Designing a nanobody against a Bacillota nucleotidyltransferase domain

The target was a nucleotidyltransferase domain-containing protein from Bacillota. Its binding site spanned helices, strands and loops, mixing acidic side chains with nonpolar patches.

Target sequence: MKFGISGDTLSIIISTLREFAEIKKASVFGSRALGNYKNGSDIDLVVFGPEVTTEIINLLSIKLNEELSLPYYFDVIHYETLDSKELKEHVDTFAKGFYP

Starting nanobody (VHH): EVQLLESGGGEVQPGGSLRLSCAASGFTYSRDISSWYRQAPGKQREWVSVIFDPTSKGYAESVKGRFTISRDNAKNTLYLQMSSLRAEDTAVYYCVRIPMERVGYVATAPSYWGQGTLVTVKP

Here is the predicted structure of the unmutated complex.
């Protein structure tokens, strides 16, 4: 179990990310990266790729939150287009890569 | 309009303690990523601490064990408890709040900065 996420669920997440060629990397951040999470905590994902678009993030988010019936709520952000330099720094410092 | 009001700075002797506060208004999101930065005279601004949620906190190596970040969500107020203060902790301390805003399923995360509060640790 990694990030408090079952291996089966993590495999589904990875398979879903692989559907989007524009997504080059993905990491977990927030409580699940730090190891101080509750079972019901959101899964905070950051995806990387210069070709990732808002539409790709929306499609990914719909798959993860609605279509796959996973027992988590996913927050998905795109690193290259983050408004906040400070959030990028926190991701750089604390995020844990899991994809490819 | 988002407003951040910092307080609690001042002068203190080495080894002393201070508690900084940052009251926020103008946002009511279920989550925000809150942090403290500081800037010493003539130096680059540097990160001090972050709180992702009540149980998930990070600290710069230089302040670990001496500083504690916390947040009171009912008061929408971020705190930094500083103890065992040293001359090198002298700086203007800034509150930074990053509310996790969503448009559809895409989260946006703008940064809001306070005006700063000066902490002076006497030599």
């Amino acid at each position: 179990m990694k990030f408090g996420i079952s291996g089966d669920t993590l495999s589904i997440i990875i398979s879903t990310l692989r559907e989007f060629a524009e997504i080059k990397k993905a990491s977990v951040f927030g409580s699940r990266a730090l190891g101080n999470y509750k079972n019901g905590s959101d899964i905070d994902l950051v995806v990387f790729g210069p070709e990732v678009t808002t539409e790709i993030i929306n499609l990914l988010s719909i798959k993860l939150n609605e279509e796959l019936s996973l027992p988590y709520y996913f927050d998905v952000i795109h690193y290259e287009t983050l408004d906040s330099k400070e959030l990028k720094e926190h991701v750089d410092t604390f995020a844990k890569g899991f994809y490819p | 309009e988002v407003q951040l009001l910092e307080s609690g700075g001042g002068e203190v002797q080495p080894g002393g303690s201070l508690r900084l506060s940052c009251a926020a208004s103008g946002f009511t999101y279920s989550r925000d990523i809150s942090s403290w930065y500081r800037q010493a005279p003539g130096k680059q601004r540097e990160w001090v601490s972050v709180i992702f949620d009540p149980t998930s906190k990070g600290y710069a190596e230089s302040v670990k064990g001496r500083f504690t970040i916390s947040r009171d969500n009912a008061k929408n107020t971020l705190y930094l408890q500083m103890s065992s203060l040293r001359a090198e902790d002298t700086a203007v301390y800034y509150c930074v709040r990053i509310p996790m805003e969503r448009v559809g399923y895409v989260a946006t995360a703008p940064s809001y900065w306070g005006q700063g509060t000066l902490v002076t640790v006497k030599p």

Numbering runs sequentially along each chain, not by an antibody scheme. Initially, the binder's CDR1 reached target D44 and D75, CDR2 lay near target L34 and F94, and CDR3 extended from target I62 to L87. Framework residues also met target E86, E89, H90 and F94. Nothing was tested at the bench: all structures and binding effects were computed. Each round changed the best binder so far, called the current lead.

Round 1. V96K+R102N altered two CDR3 residues. V96 had rested against target E86, while R102 had a salt bridge to target D75 and both packed against and hydrogen-bonded to Y73. Predicted binding fell sharply. The variant could not be placed reliably, so contacts offered no explanation, and neither change could be blamed alone.

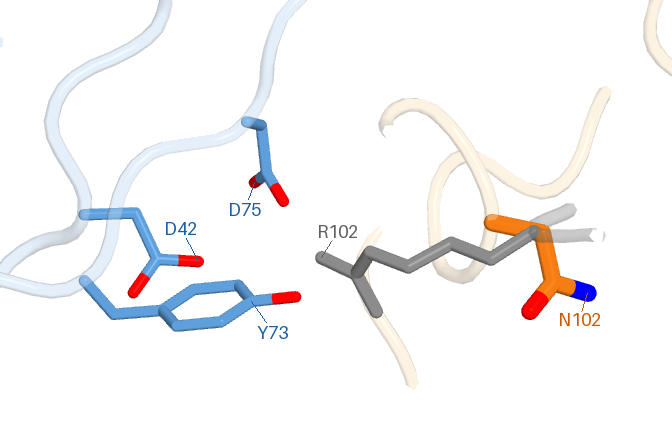
R102N beside target D42, Y73 and D75, with the old side chain gray, the new one orange and target residues blue. The close-ups each come from a single predicted structure, whose polar contacts are dashed; the text goes by what most predictions agree on, which may be fewer bonds.

Round 2. In R31K+S56A, CDR1's R31 had formed salt bridges with target D44 and D75, and CDR2's S56 had touched target S31 and hydrogen-bonded to the N36 backbone. Versus the current lead, the pair was predicted to bind better, and it was carried forward. K31 extended the salt bridges to target D42, while A56 lost the hydrogen bond and lay against target S31 and L34. Elsewhere, binder R102 gained a hydrogen bond to the target's F74 backbone, and binder Y105 reached target N58. Better charge pairing or nonpolar packing may have helped.

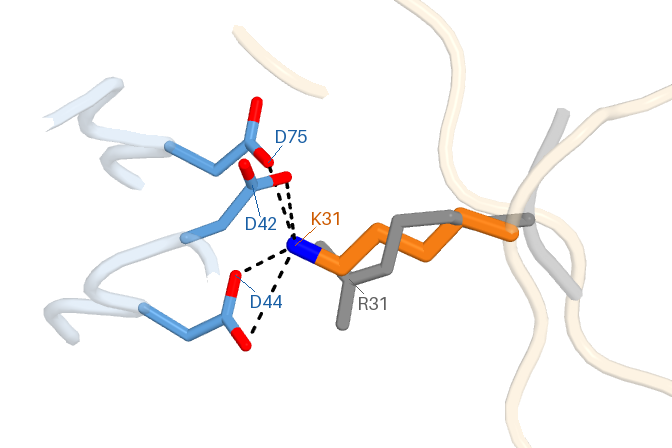
R31K beside target D42, D44 and D75.

Round 3. G58A+M100L involved marginal contacts: CDR2's G58 had grazed target F94, and CDR3's M100 target F29, D75 and I77. With both changes in place, the modelled target was engaged about as well as by the current lead, which stayed. A58 settled against target F94 and L100 against F29, apparently adding little.

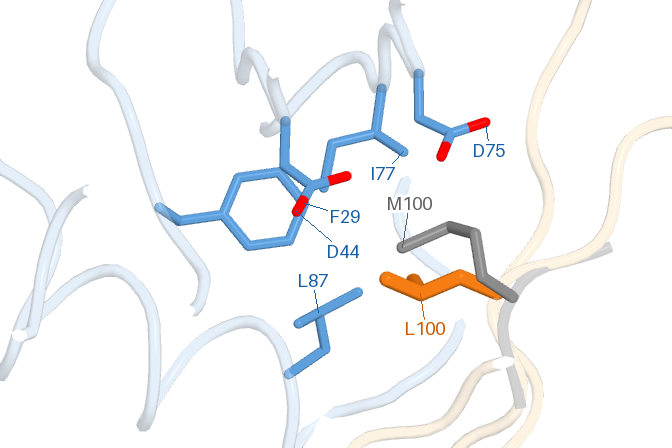
M100L with target F29, D44, D75, I77 and L87.

Round 4. I98P+S111L changed CDR3, where I98 had leaned on target E86 and L87 and S111 had hydrogen-bonded to target S84 and E86. Computed binding dropped steeply, and no dependable arrangement emerged. Proline restricts the backbone and leucine lacks serine's hydroxyl, so either might have disrupted this patch.

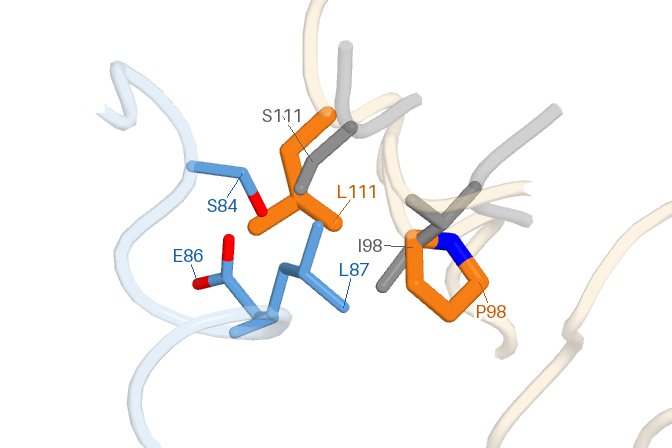
I98P+S111L laid onto the earlier pose, near target S84, E86 and L87.

Round 5. A107I enlarged a CDR3 residue whose backbone had hydrogen-bonded to that of target V76. The variant was predicted to bind better than the current lead and replaced it. I107 packed against target D75 and I77, probably covering surface that alanine could not reach. Binder Y105 gained target N65 but lost N58 and a backbone hydrogen bond to S61, and binder R102 lost its bond to target F74.

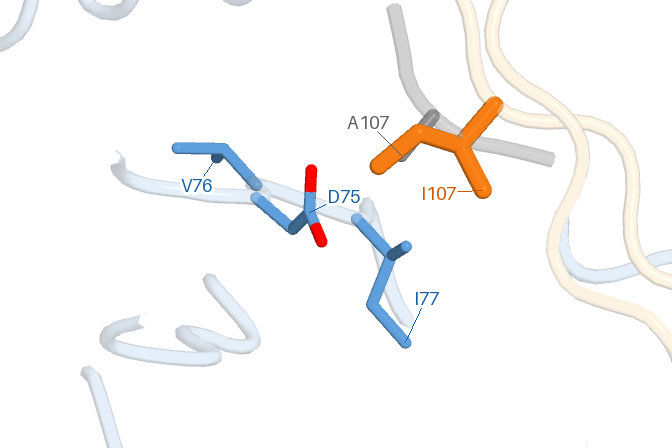
A107I beside target D75, V76 and I77.

Round 6. R102S+S111D replaced R102, which had paired with target D42 and D75 and touched Y73, and S111, the hydrogen-bond partner of target S84 and E86. With these changes, predicted engagement was far worse than the current lead's. The binder's placement was too uncertain to read contacts. Removing a positive charge and adding a negative one may have suited this acidic site poorly.

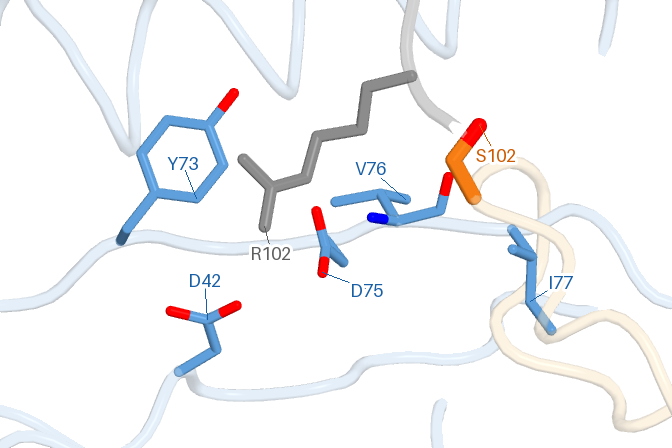
R102S laid onto the earlier pose, near target D42, Y73 and D75.

Round 7. K57T shortened a CDR2 residue that had only brushed target L34. Expected binding held about steady, and the current lead remained. T57 touched that leucine just as lightly, suggesting that neither side chain contributed much.

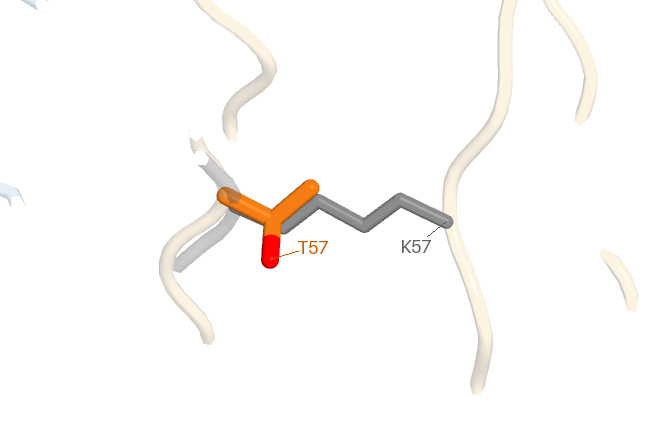
K57T, with no target residue close enough to draw.

Round 8. I107N put an amide where isoleucine had covered target D75 and I77. Versus the current lead, it was predicted to bind far worse. N107 lay against target I77, H78, T81 and L82, hydrogen-bonding to T81 and the backbones of H78 and D83. Binder T55 gained a bond to the target's N36 backbone, but binder Y105 lost its packing with target I62 and N65 and its hydrogen bond to E66. The loop had apparently shifted, at a cost the new polar contacts did not repay.

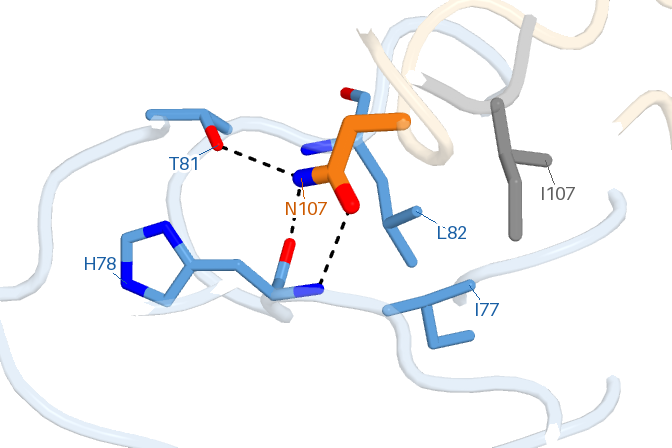
I107N with target I77, H78, T81 and L82, the old binder laid onto the new pose.

Round 9. I107W swapped the same isoleucine, lying over target D75 and I77, for a large aromatic residue. With tryptophan in place, modelled engagement was worse than the current lead's. W107 kept those partners, and binder Y105 regained target N58. The contacts did not explain the loss, although the broad ring may have fitted less well.

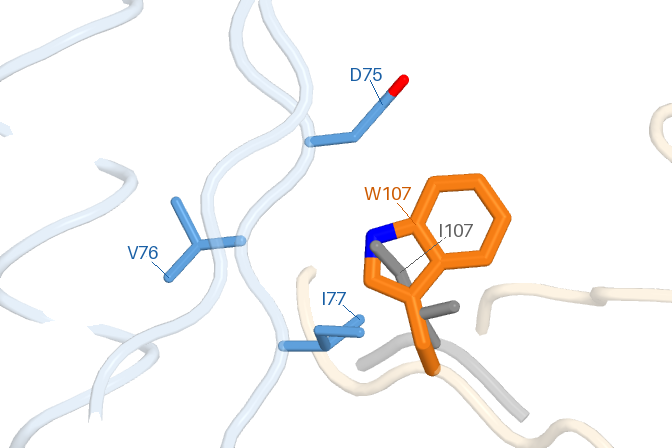
I107W beside target D75, V76 and I77.

Round 10. P54D+P110S removed prolines from CDR2 and CDR3, neither in lasting contact with the target. Predicted binding hardly moved, and the pair was not kept. The new residues also stayed clear, which probably explained the tolerance.

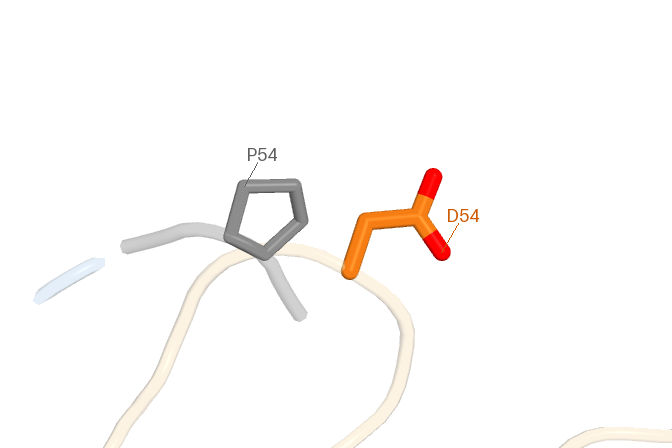
P54D, with no target residue near enough to show.

Round 11. A109S added a hydroxyl to a CDR3 residue that had skimmed target S84 and L87. The variant was computed to bind about as well as the current lead, which stood. S109 also approached target D83, but its contacts seemed too faint to matter.

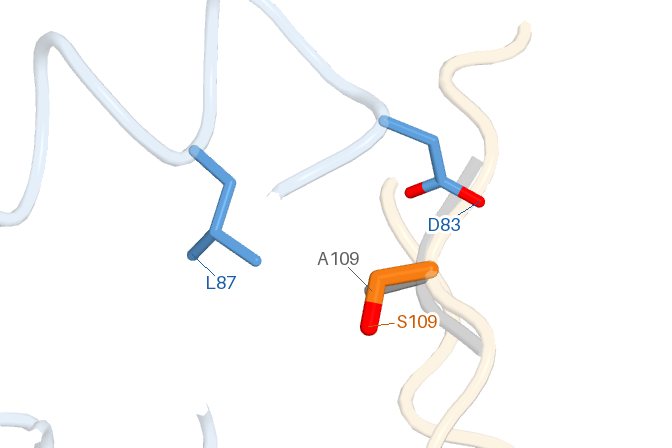
A109S beside target D83 and L87.

Round 12. S34D put an acid at a CDR1 position with no regular target partner. With it in place, expected engagement roughly matched the current lead's, and the change was set aside. D34 found no partner either, so its charge presumably lay away from the target's acids.

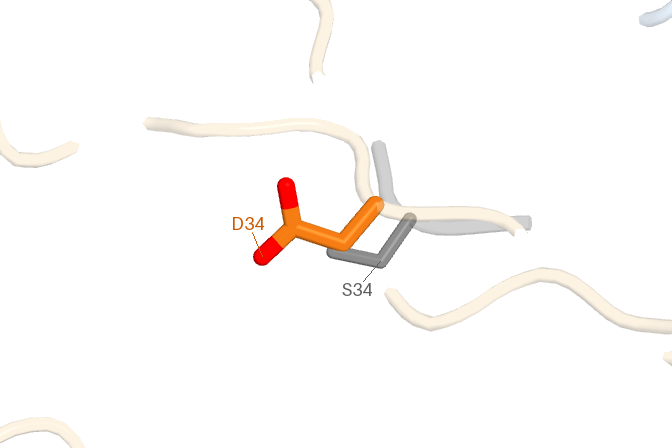
S34D, with no target residue within drawing range.

Round 13. M100I+Y105H changed CDR3, where M100 now rested on target F29 and Y105 spread across target S61, I62, N65 and E66, hydrogen-bonding to E66. Predicted binding fell a long way. I100 merely grazed target F29 and D75, and H105 packed only against target N58 and I62. Losing tyrosine's reach along the helix was a plausible cause, but the branched I100 could have contributed.

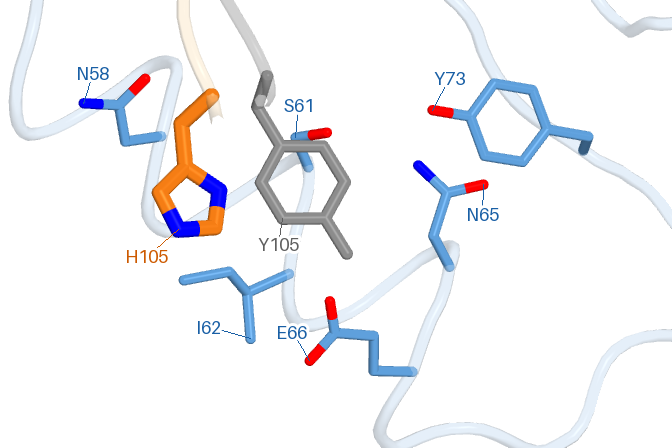
Y105H with target N58, S61, I62, N65 and E66.

Round 14. M100L+A109S combined changes at M100, against target F29, and A109, at the fringe of target S84 and L87. Versus the current lead, the pair bound about equally well in the prediction and was not adopted. L100 preserved the F29 packing and S109 only brushed target L82, D83, S84 and L87, leaving the interface much as before.

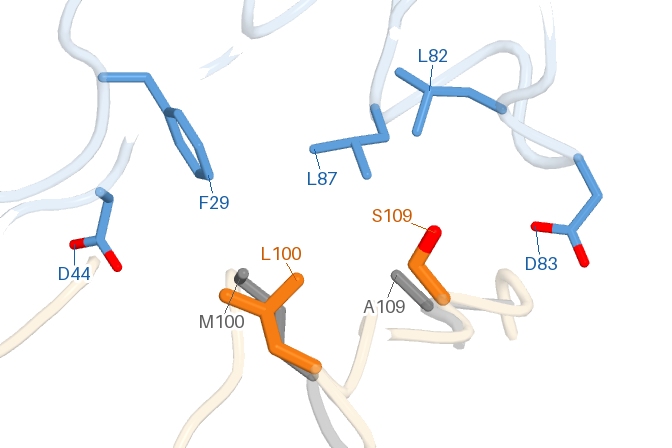
M100L+A109S with target F29, D44, L82, D83 and L87.

Round 15. M100L alone replaced the methionine next to target F29. With leucine there, computed engagement was about that of the current lead, which was retained. L100 touched F29 only lightly this time, suggesting that close packing here mattered little.

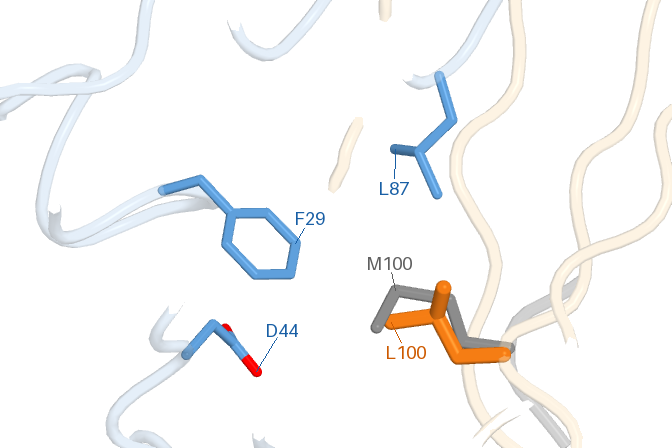
M100L beside target F29, D44 and L87.

Round 16. R102T removed the arginine that had bridged to target D42 and D75 and lain against Y73. Predicted binding stayed about level, so the current lead remained. T102 made no persistent contact. The salt bridges were apparently dispensable, perhaps because they barely repaid the cost of shedding water. This cast suspicion on V96K and S111D in rounds 1 and 6, although neither was tested alone.

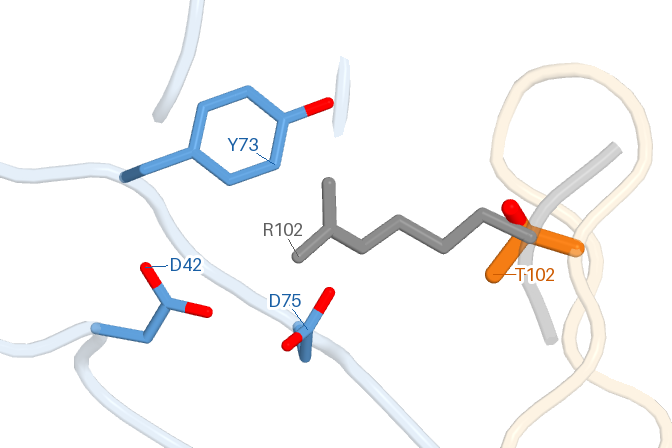
R102T beside target D42, Y73 and D75.

Round 17. K31R+V103E restored arginine where K31 had paired with target D42, D44 and D75, and changed CDR3's V103, which had no stable contact. The variant was expected to bind about as well as the current lead and was not kept. R31 made the same salt bridges and also packed against target D42, while E103 stayed free. Either basic residue seemed to serve, hinting that S56A mattered in round 2 without proving it.

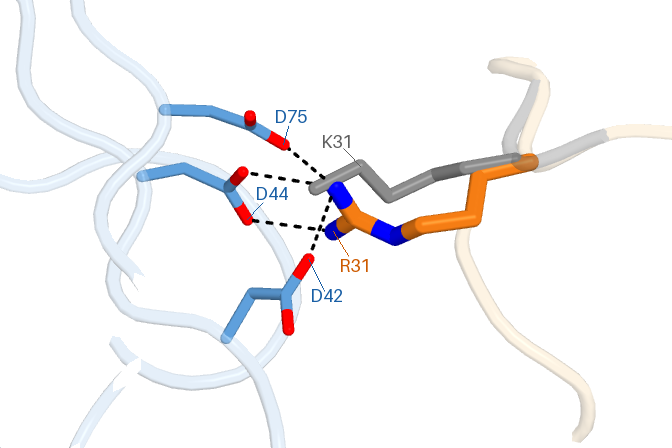
K31R beside target D42, D44 and D75.

Round 18. I98L+I107V replaced the isoleucines resting on target E86 and L87 and on target D75 and I77, respectively. With both changes, predicted engagement was worse than the current lead's. L98 and V107 kept the same partners, so the contacts gave no explanation; a subtly poorer fit at either position was possible.

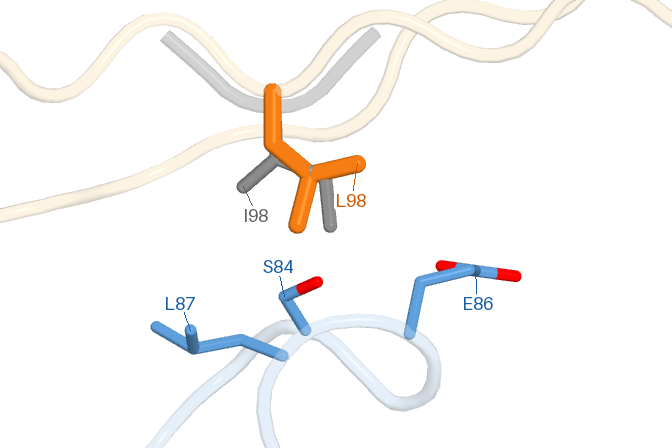
I98L beside target S84, E86 and L87.

The best design carried R31K+S56A+A107I. It was predicted to bind far better than the starting nanobody, with moderate confidence in the modelled interface.

Final sequence: EVQLLESGGGEVQPGGSLRLSCAASGFTYSKDISSWYRQAPGKQREWVSVIFDPTAKGYAESVKGRFTISRDNAKNTLYLQMSSLRAEDTAVYYCVRIPMERVGYVITAPSYWGQGTLVTVKP

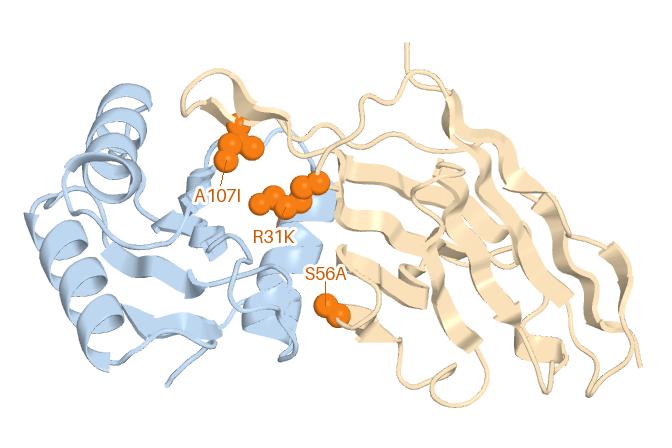
The final complex, with the target pale blue, the binder pale orange and side chains that differ from the start as orange spheres.

Against this target, the predictions favored a basic residue at binder position 31, facing target D42, D44 and D75, and a medium-sized nonpolar one at 107, over target D75 and I77. Isoleucine at 107 was the only gain traced to a single change. From paired changes, and so less certainly, they favored binder A56 against target S31 and L34, Y105 along the target helix from S61 to E66, I98 against target E86 and L87, and the S111 hydroxyl beside target S84 and E86. Binder Y37, W47, V50, V96 and W113 supplied aromatic and aliphatic packing along the target stretch from E86 to F94.

The predictions tolerated leucine at binder position 100, threonine at 102, and several changes with little target contact. They disfavored asparagine or tryptophan at 107, and every tested pair that disturbed binder V96, I98, Y105 or S111.